# Designing a minibinder for NADH-quinone oxidoreductase subunit C from Thermofilum

Target: MEAREVLRSLEAEGVLSGLRQLRPRRWSAAVEPGNIRRLAERMGSLKAHFSALTCIDLGDRFELIYHFDLEGELVNVSTLVPKALPALPSIADIHPPADFYEREVAEMFGVKFEGAPRSGRLLLPEDWPPGEYPLRRW

Starting binder: DYEYAGHFLSMALYVLLKLSGDDEDFTKEYFEILIEQLERRIEALIKLIEYNKKSKKGSKELRKFLEKELKDTKEVYKKLKKAYEKFLKNQ

A model of the two together, with the target as the first chain:
């Protein structure tokens, strides 16, 4: 099945929005926070590989970008999280490699991943002050 | 101690993809946000590498991971700054 057809199907059912092909084998889309687990489940059933999770502090909110590889097609799916209540559901139970990136984002930006399988320090020392997130603006 | 193998902090990769794509959301403000985020990441990586060298909790695997991330982040930061200067000239 062609990746384009799969991605358009995800958009048609409302899992993705704003689907664009940026260039050959590279895609951009958005996902609502409430659809993140559904997206992760659909990608898992399609045998897509979770590659990485990026977090960017936009000032008033975080942008999180889920990077998937669907049969050689790179798919970047963005979601926005309010900085005042920075929480998303974990997808590490569906895509185990996400655990590393969720922990990195949690430590560096203070985003909570609900249902995450592990807690504790990954990159920051155990005595790092609570509430100090190195990559937050201001 | 295999925990860090095959992983990377994806900010640098994302910035590279943004610079090479036809992303219509690339504004002056977004450039400046990305620049500041990479500067903070560089500072954080330097601090974490130094902590790792001095701490008995430090590991060679983590230090090697952080040093590679620092090198890659600096390379991407240089490219981003150059692209931003070009963007400003074309405004």
């Amino acid at each position: 099945m062609e990746a384009r057809e799969v991605l358009r199907s995800l958009e048609a059912e409302g899992v993705l929005s704003g689907l664009r092909q940026l260039r050959p084998r590279r895609w951009s889309a958005a996902v609502e926070p409430g659809n993140i687990r559904r997206l992760a489940e659909r990608m898992g059933s399609l045998k897509a590989h979770f590659s990485a999770l990026t977090c960017i502090d936009l000032g008033d909110r975080f942008e999180l970008i889920y990077h998937f590889d669907l049969e050689g097609e790179l798919v970047n799916v963005s979601t926005l999280v309010p900085k005042a209540l920075p929480a998303l559901p974990s997808i590490a139970d569906i895509h185990p490699p996400a655990d590393f990136y969720e922990r990195e984002v949690a430590e560096m930006f203070g985003v909570k991943f609900e249902g995450a399988p592990r807690s504790g320090r990954l990159l920051l020392p155990e005595d790092w002050p609570p509430g100090e997130y190195p990559l937050r603006r201001w | 101690d295999y925990e860090y193998a095959g992983h990377f902090l994806s900010m640098a990769l994302y910035v590279l993809l943004k610079l090479s794509g036809d992303d219509e959301d690339f504004t002056k403000e977004y450039f400046e946000i990305l620049i500041e985020q990479l500067e903070r990441r560089i500072e954080a990586l330097i601090k974490l590498i130094e902590y790792n060298k001095k701490s008995k909790k430090g590991s060679k695997e983590l230090r090697k991971f952080l040093e590679k991330e620092l090198k890659d982040t600096k390379e991407v930061y240089k490219k981003l700054k150059k692209a931003y200067e070009k963007f400003l000239k074309n405004q």

Every structure here, and every gain, loss or tie in binding, is a computed estimate rather than a measurement.

## Trial 1

Problem: Would the binder's L9M/Y30K variant be predicted to bind better or worse than the starting design, our first incumbent?

Solution: Better, so it becomes the incumbent. On binder helix 2, K30 turns tyrosine's hydrogen bond with target E63 into a salt bridge, a plausible source of the gain. In the N-terminal loop, M9 gives up leucine's contact with target E104. Binder Q37 also gains contacts with target C55 and F109.

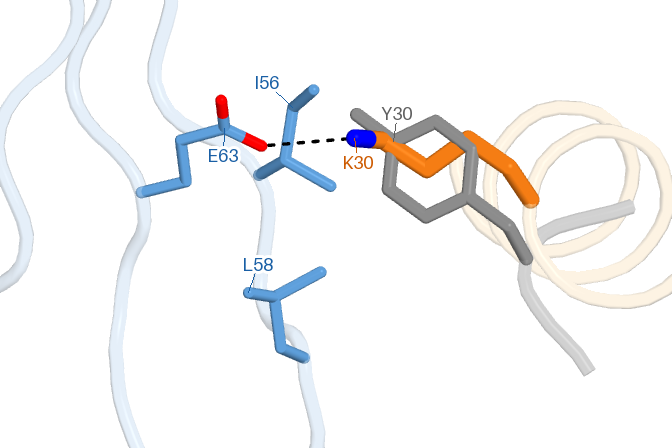
Y30K near target I56, L58 and E63, with the old side chain gray, the new one orange and target residues blue. The close-ups each come from a single predicted structure, whose polar contacts are dashed; the description keeps to bonds found in a majority of the models.

## Trial 2

Problem: How is F8I/L13Q predicted to bind compared with the incumbent?

Solution: More weakly. Loop residue I8 keeps the backbone hydrogen bond to target Y101 but loses phenylalanine's packing there. On helix 1, Q13 loses leucine's faint contacts. Binder Q37 also leaves target C55 and F109, so the cause may be indirect.

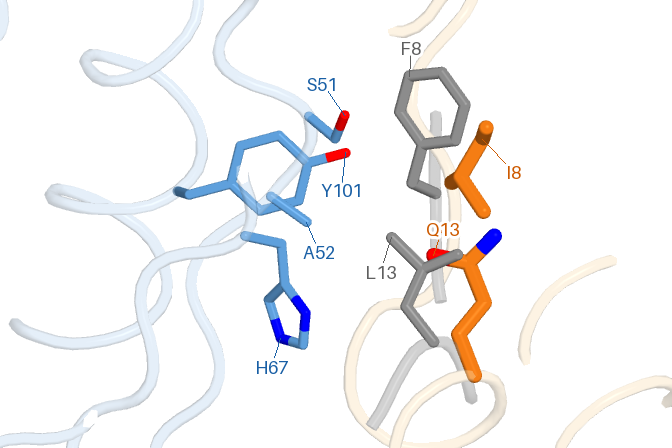
F8I/L13Q near target S51, A52, H67 and Y101.

## Trial 3

Problem: Does S10R/L13A/S20Q/Y51S represent a predicted improvement in binding?

Solution: No, a regression. On helix 1, S10 hydrogen-bonds to target L53 and T54, whereas R10 merely rests against A52, suggesting that this site suits a small polar residue. A13 loses faint contacts, Q20 still bonds to target R23, and S51 on helix 2 loosens its hold on target P125.

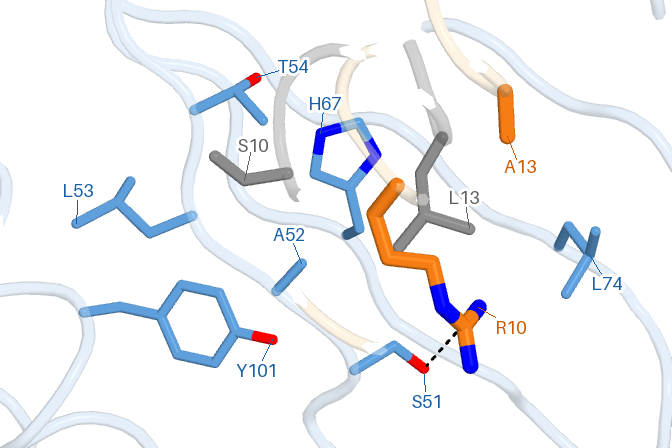
S10R/L13A near target S51, A52, L53, T54, H67 and Y101.

## Trial 4

Problem: Would swapping the incumbent for I33T/R41L improve predicted binding?

Solution: No, it is a lateral change. On helix 2, T33 loses isoleucine's packing against target L58, and L41 loses the salt bridge to target E104 while still touching L135. New hydrogen bonds from binder S10 to E104 may compensate.

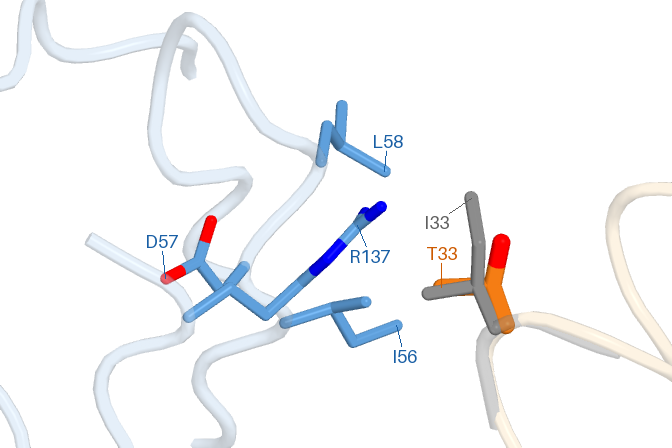
I33T near target I56, D57, L58 and R137.

## Trial 5

Problem: Is E24Q/E36D expected to bind more tightly or more loosely than the incumbent?

Solution: Neither. Loop position 24 loses only a marginal contact. On helix 2, the shorter D36 gives up glutamate's salt bridge to target R137, which therefore seems dispensable.

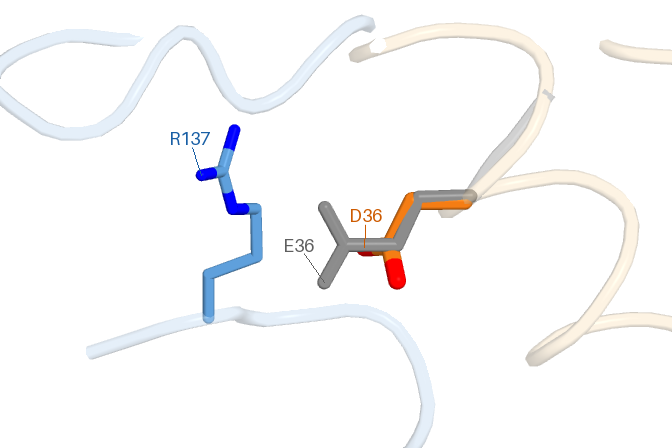
E36D near target R137.

## Trial 6

Problem: Would S10N/R40Y/R41F/L48F be predicted to bind better or worse than the incumbent?

Solution: Far worse. N10 loses serine's hydrogen bonds to target L53 and T54. On helix 2, Y40 only grazes target L135, and F41 cannot pair with target E104. F48 adds target M108 and P134 to leucine's contacts, but extra packing apparently cannot replace the polar links.

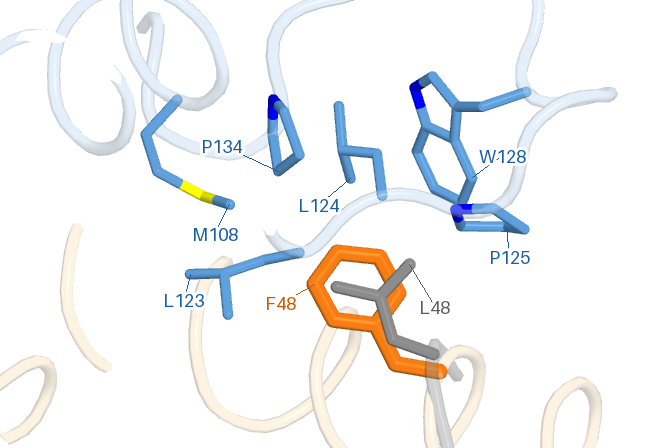
L48F near target M108, L124, W128 and P134.

## Trial 7

Problem: How is H7I/R40Q/R41H/A44S predicted to bind compared with the incumbent?

Solution: Much more weakly. Loop residue I7 gains contacts with target E104 and M108, and S44 on helix 2 bonds to the target's P134 backbone. However, Q40 loosens from target L135, H41 loses the E104 salt bridge, and binder L34 and Q37 shed contacts. The damage may be cumulative.

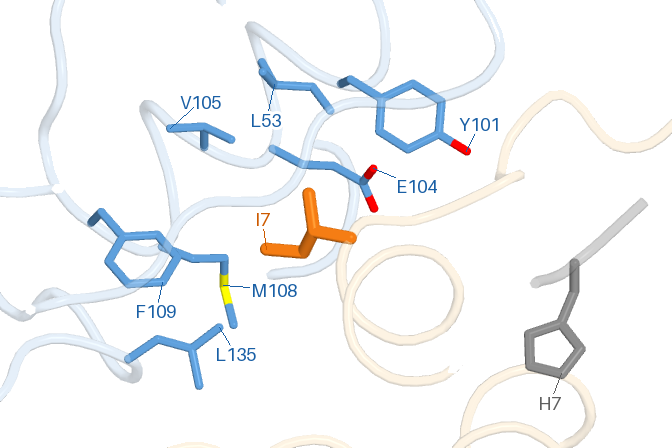
H7I near target Y101, E104 and M108, with the old binder laid onto the new pose.

## Trial 8

Problem: Does L13F/K18A represent a predicted improvement in binding?

Solution: No, binding is neither better nor worse. On helix 1, F13 lies against target S51, A52 and H67, which leucine only brushes, and A18 removes a positive charge near target R20. Both look helpful, so the contacts do not explain the tie.

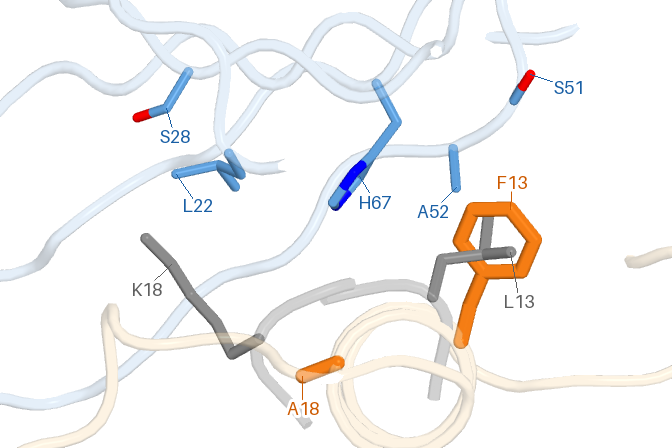
L13F/K18A near target L22, S51, A52 and H67.

## Trial 9

Problem: Would swapping the incumbent for M11R/I33Y improve predicted binding?

Solution: No, it is a large setback. R11 on helix 1 keeps methionine's contact with target T54 and adds a salt bridge to E104. Y33 extends from target L58 to I56 and D57. Yet the binder shifts, perhaps to accommodate this bulk, and its K30, L34 and Q37 lose contacts.

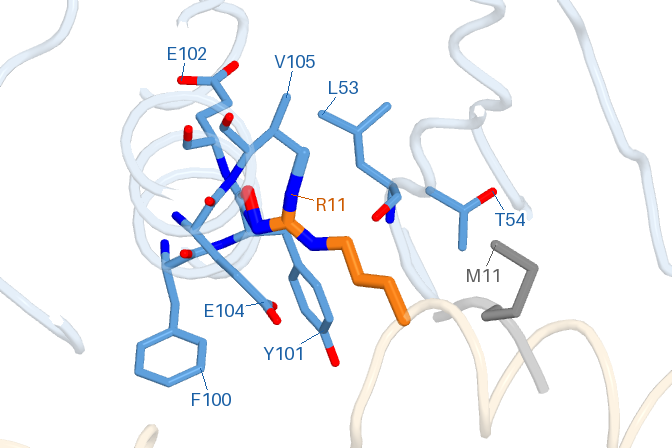
M11R near target T54, Y101 and E104.

## Trial 10

Problem: Is S20F/L62I expected to bind more tightly or more loosely than the incumbent?

Solution: More loosely. F20 lacks serine's hydroxyl and holds target R23 only through its backbone. On helix 3, I62 still meets target L123, but neighboring binder F65 leaves target F100. Either loss could matter.

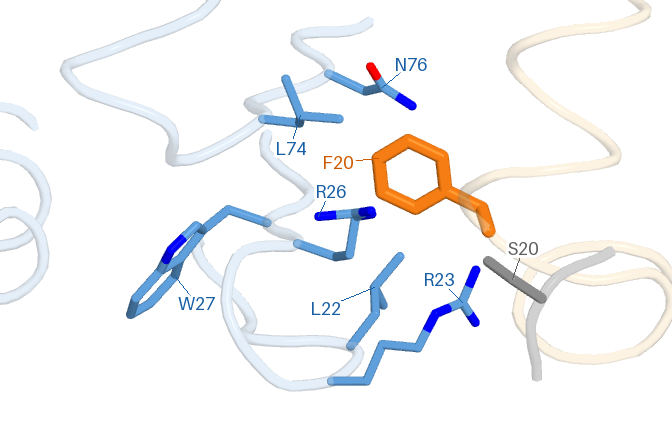
S20F near target L22, R23 and R26.

## Trial 11

Problem: Would D1M/F8I/A44L/Y51R be predicted to bind better or worse than the incumbent?

Solution: Better, and all four mutations carry forward. Where alanine hardly reaches the target, L44 nestles among its hydrophobic M108, W128, P134 and L135. R51 keeps tyrosine's contact with target P125 and adds a salt bridge to D127. Position 1 remains without steady contact, and I8 keeps only its backbone bond to target Y101. Filling the hydrophobic patch is a likely benefit, though not isolated.

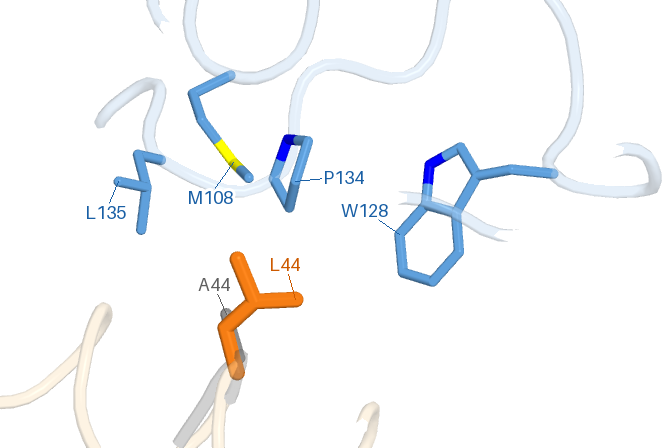
A44L near target M108, W128, P134 and L135.

## Trial 12

Problem: How is E24D/L34V predicted to bind compared with the incumbent?

Solution: About the same. D24 loses a marginal contact, while V34 on helix 2 preserves leucine's packing against target I56. A smaller hydrophobic side chain seems sufficient there.

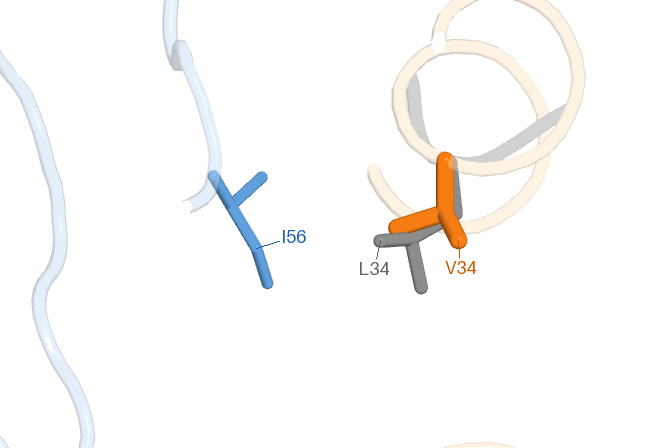
L34V near target I56.

## Trial 13

Problem: Does E3D/R41Y/L44W/R51Q represent a predicted improvement in binding?

Solution: No, a large regression. Loop residue D3, along with Y41 and Q51, loses salt bridges to target R103, E104 and D127, respectively. W44 trades target W128 and L135 for L123 and L124, and binder L48 leaves L124. Tryptophan may be too large for leucine's niche.

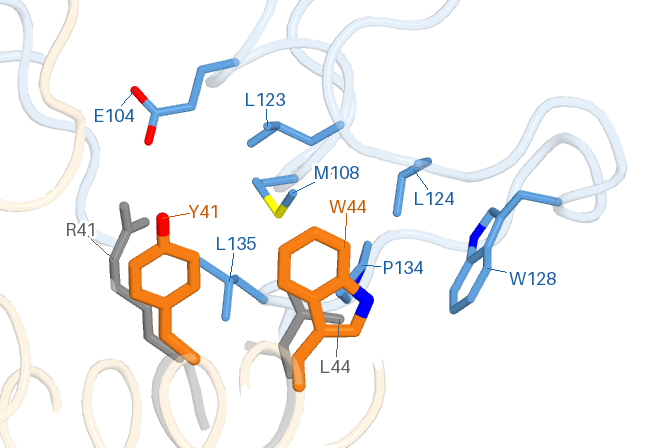
L44W/R41Y near target E104, M108, L124, W128 and L135.

## Trial 14

Problem: Would swapping the incumbent for E3D/R51W improve predicted binding?

Solution: No, it is a lateral change. The salt bridges to target R103 and D127 disappear again, but W51 stays against target P125. This suggests that trial 13 suffers more from its mutations at 41 and 44, or from losing P125.

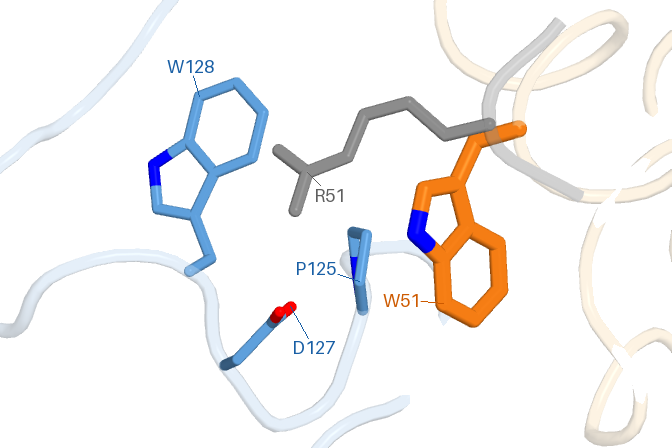
R51W near target P125, D127 and W128.

## Trial 15

Problem: Is L13Q/E24T expected to bind more tightly or more loosely than the incumbent?

Solution: More tightly, making it the new incumbent. Q13 settles against target H67, whereas leucine only skims S51 and A52. T24 has no steady contact, and binder H7 gains a hydrogen bond to target E104. L13Q also appears in the losing trial 2, so any benefit probably depends on context.

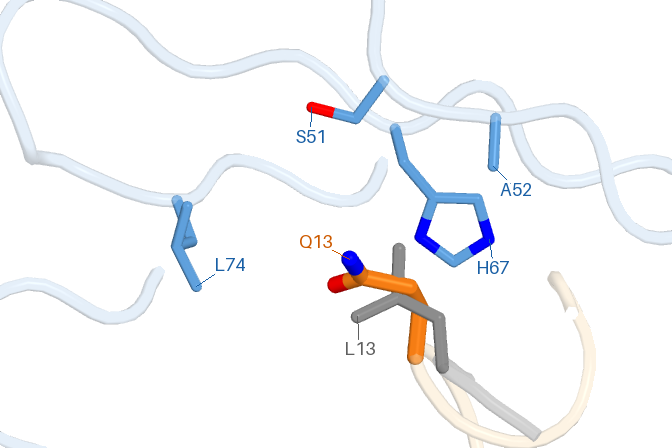
L13Q near target S51, A52 and H67.

## Trial 16

Problem: Would K18A/R41L be predicted to bind better or worse than the incumbent?

Solution: Worse. A18 loses lysine's contact with target L22, and L41 exchanges the salt bridge to target E104 for contact with L135. Binder Y4, H7 and I8 also lose interactions. Each mutation appears in an earlier tie, so the combination or the changed background may be responsible.

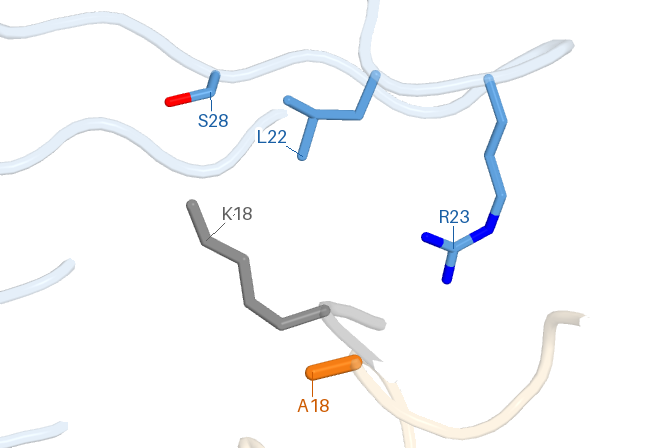
K18A near target L22, R23 and S28.

## Trial 17

Problem: How is H7K/S10G/G21L/L62K predicted to bind compared with the incumbent?

Solution: More weakly. K7 loses histidine's contacts with target F100, Y101 and E104, G10 loses serine's hydrogen bonds, and loop residue L21 makes no steady contact. K62 gains bonds to the target's L123 and L124 backbone, but the binder shifts and its Y14 leaves target I56 and I65. S10 may help hold helix 1 in place.

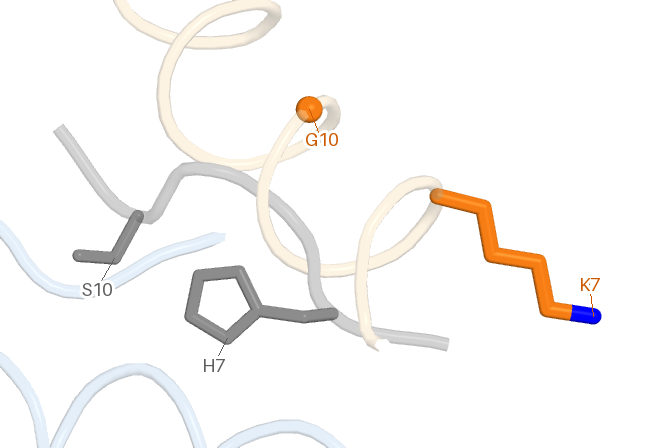
S10G/H7K with the old binder laid onto the new pose and no target residue close enough to draw.

## Trial 18

Problem: Does S20Y/E39K represent a predicted improvement in binding?

Solution: No, a regression. Y20 trades serine's hydrogen bond to target R23 for contact with L22, while position 39 on helix 2 has no steady contact either way. The pose moves, perhaps because of tyrosine's bulk, costing binder H7 and I8 their hydrogen bonds.

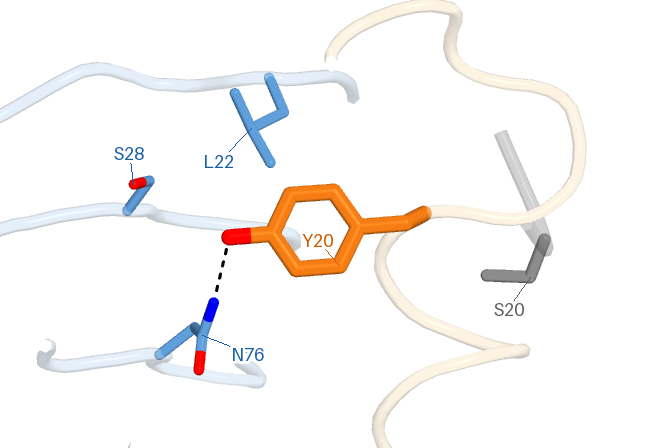
S20Y near target L22, S28 and N76, with the old binder laid onto the new pose.

## Trial 19

Problem: Would swapping the incumbent for S20Y/E69K improve predicted binding?

Solution: No, it is a lateral change. Y20 again loses target R23, the pose shifts, and binder H7 loses contacts. On helix 3, however, K69 replaces a like-charge encounter with target E104 by a salt bridge, which may offset those losses.

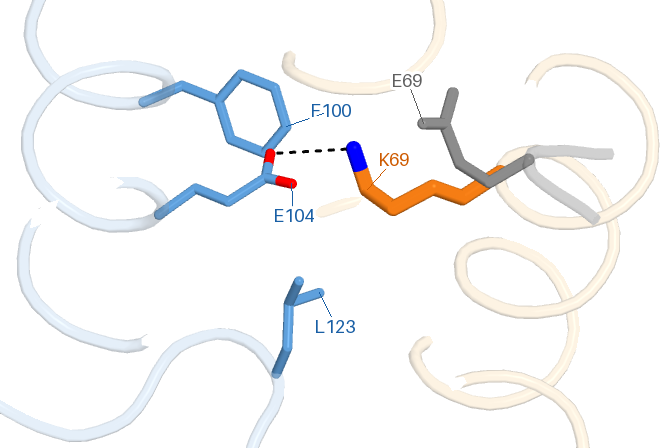
E69K near target F100, E104 and L123.

## What the target wants from a binder

The best design comes from trial 15, carries D1M/F8I/L9M/L13Q/E24T/Y30K/A44L/Y51R, and is predicted to bind far better than the start.

Final binder: MYEYAGHIMSMAQYVLLKLSGDDTDFTKEKFEILIEQLERRIELLIKLIERNKKSKKGSKELRKFLEKELKDTKEVYKKLKKAYEKFLKNQ

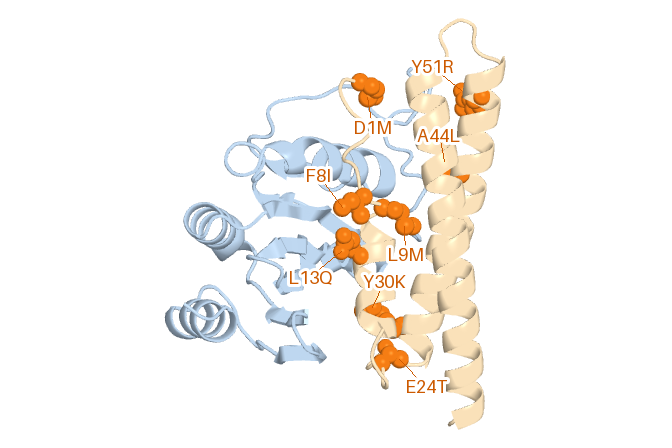
The final complex, with the target pale blue, the binder pale orange and side chains differing from the start as orange spheres.

The predictions favor serine at binder position 10, bonding to target L53 and T54, and leucine at 44, filling the patch formed by target M108, W128, P134 and L135. They also favor positive charges at 30 and 41, facing target E63 and E104, and a side chain at 51 long enough to reach target P125 or D127. Binder Y14, Q37 and F65 supply further aromatic and polar contacts, though none is tested by mutation. Because mutations come in groups, these individual preferences remain inferences.

The predictions discourage replacing S10, removing both R40 and R41, and adding bulk at 20, at 44 beyond leucine, or at 11 and 33 together. New contacts tend not to pay when they displace existing ones.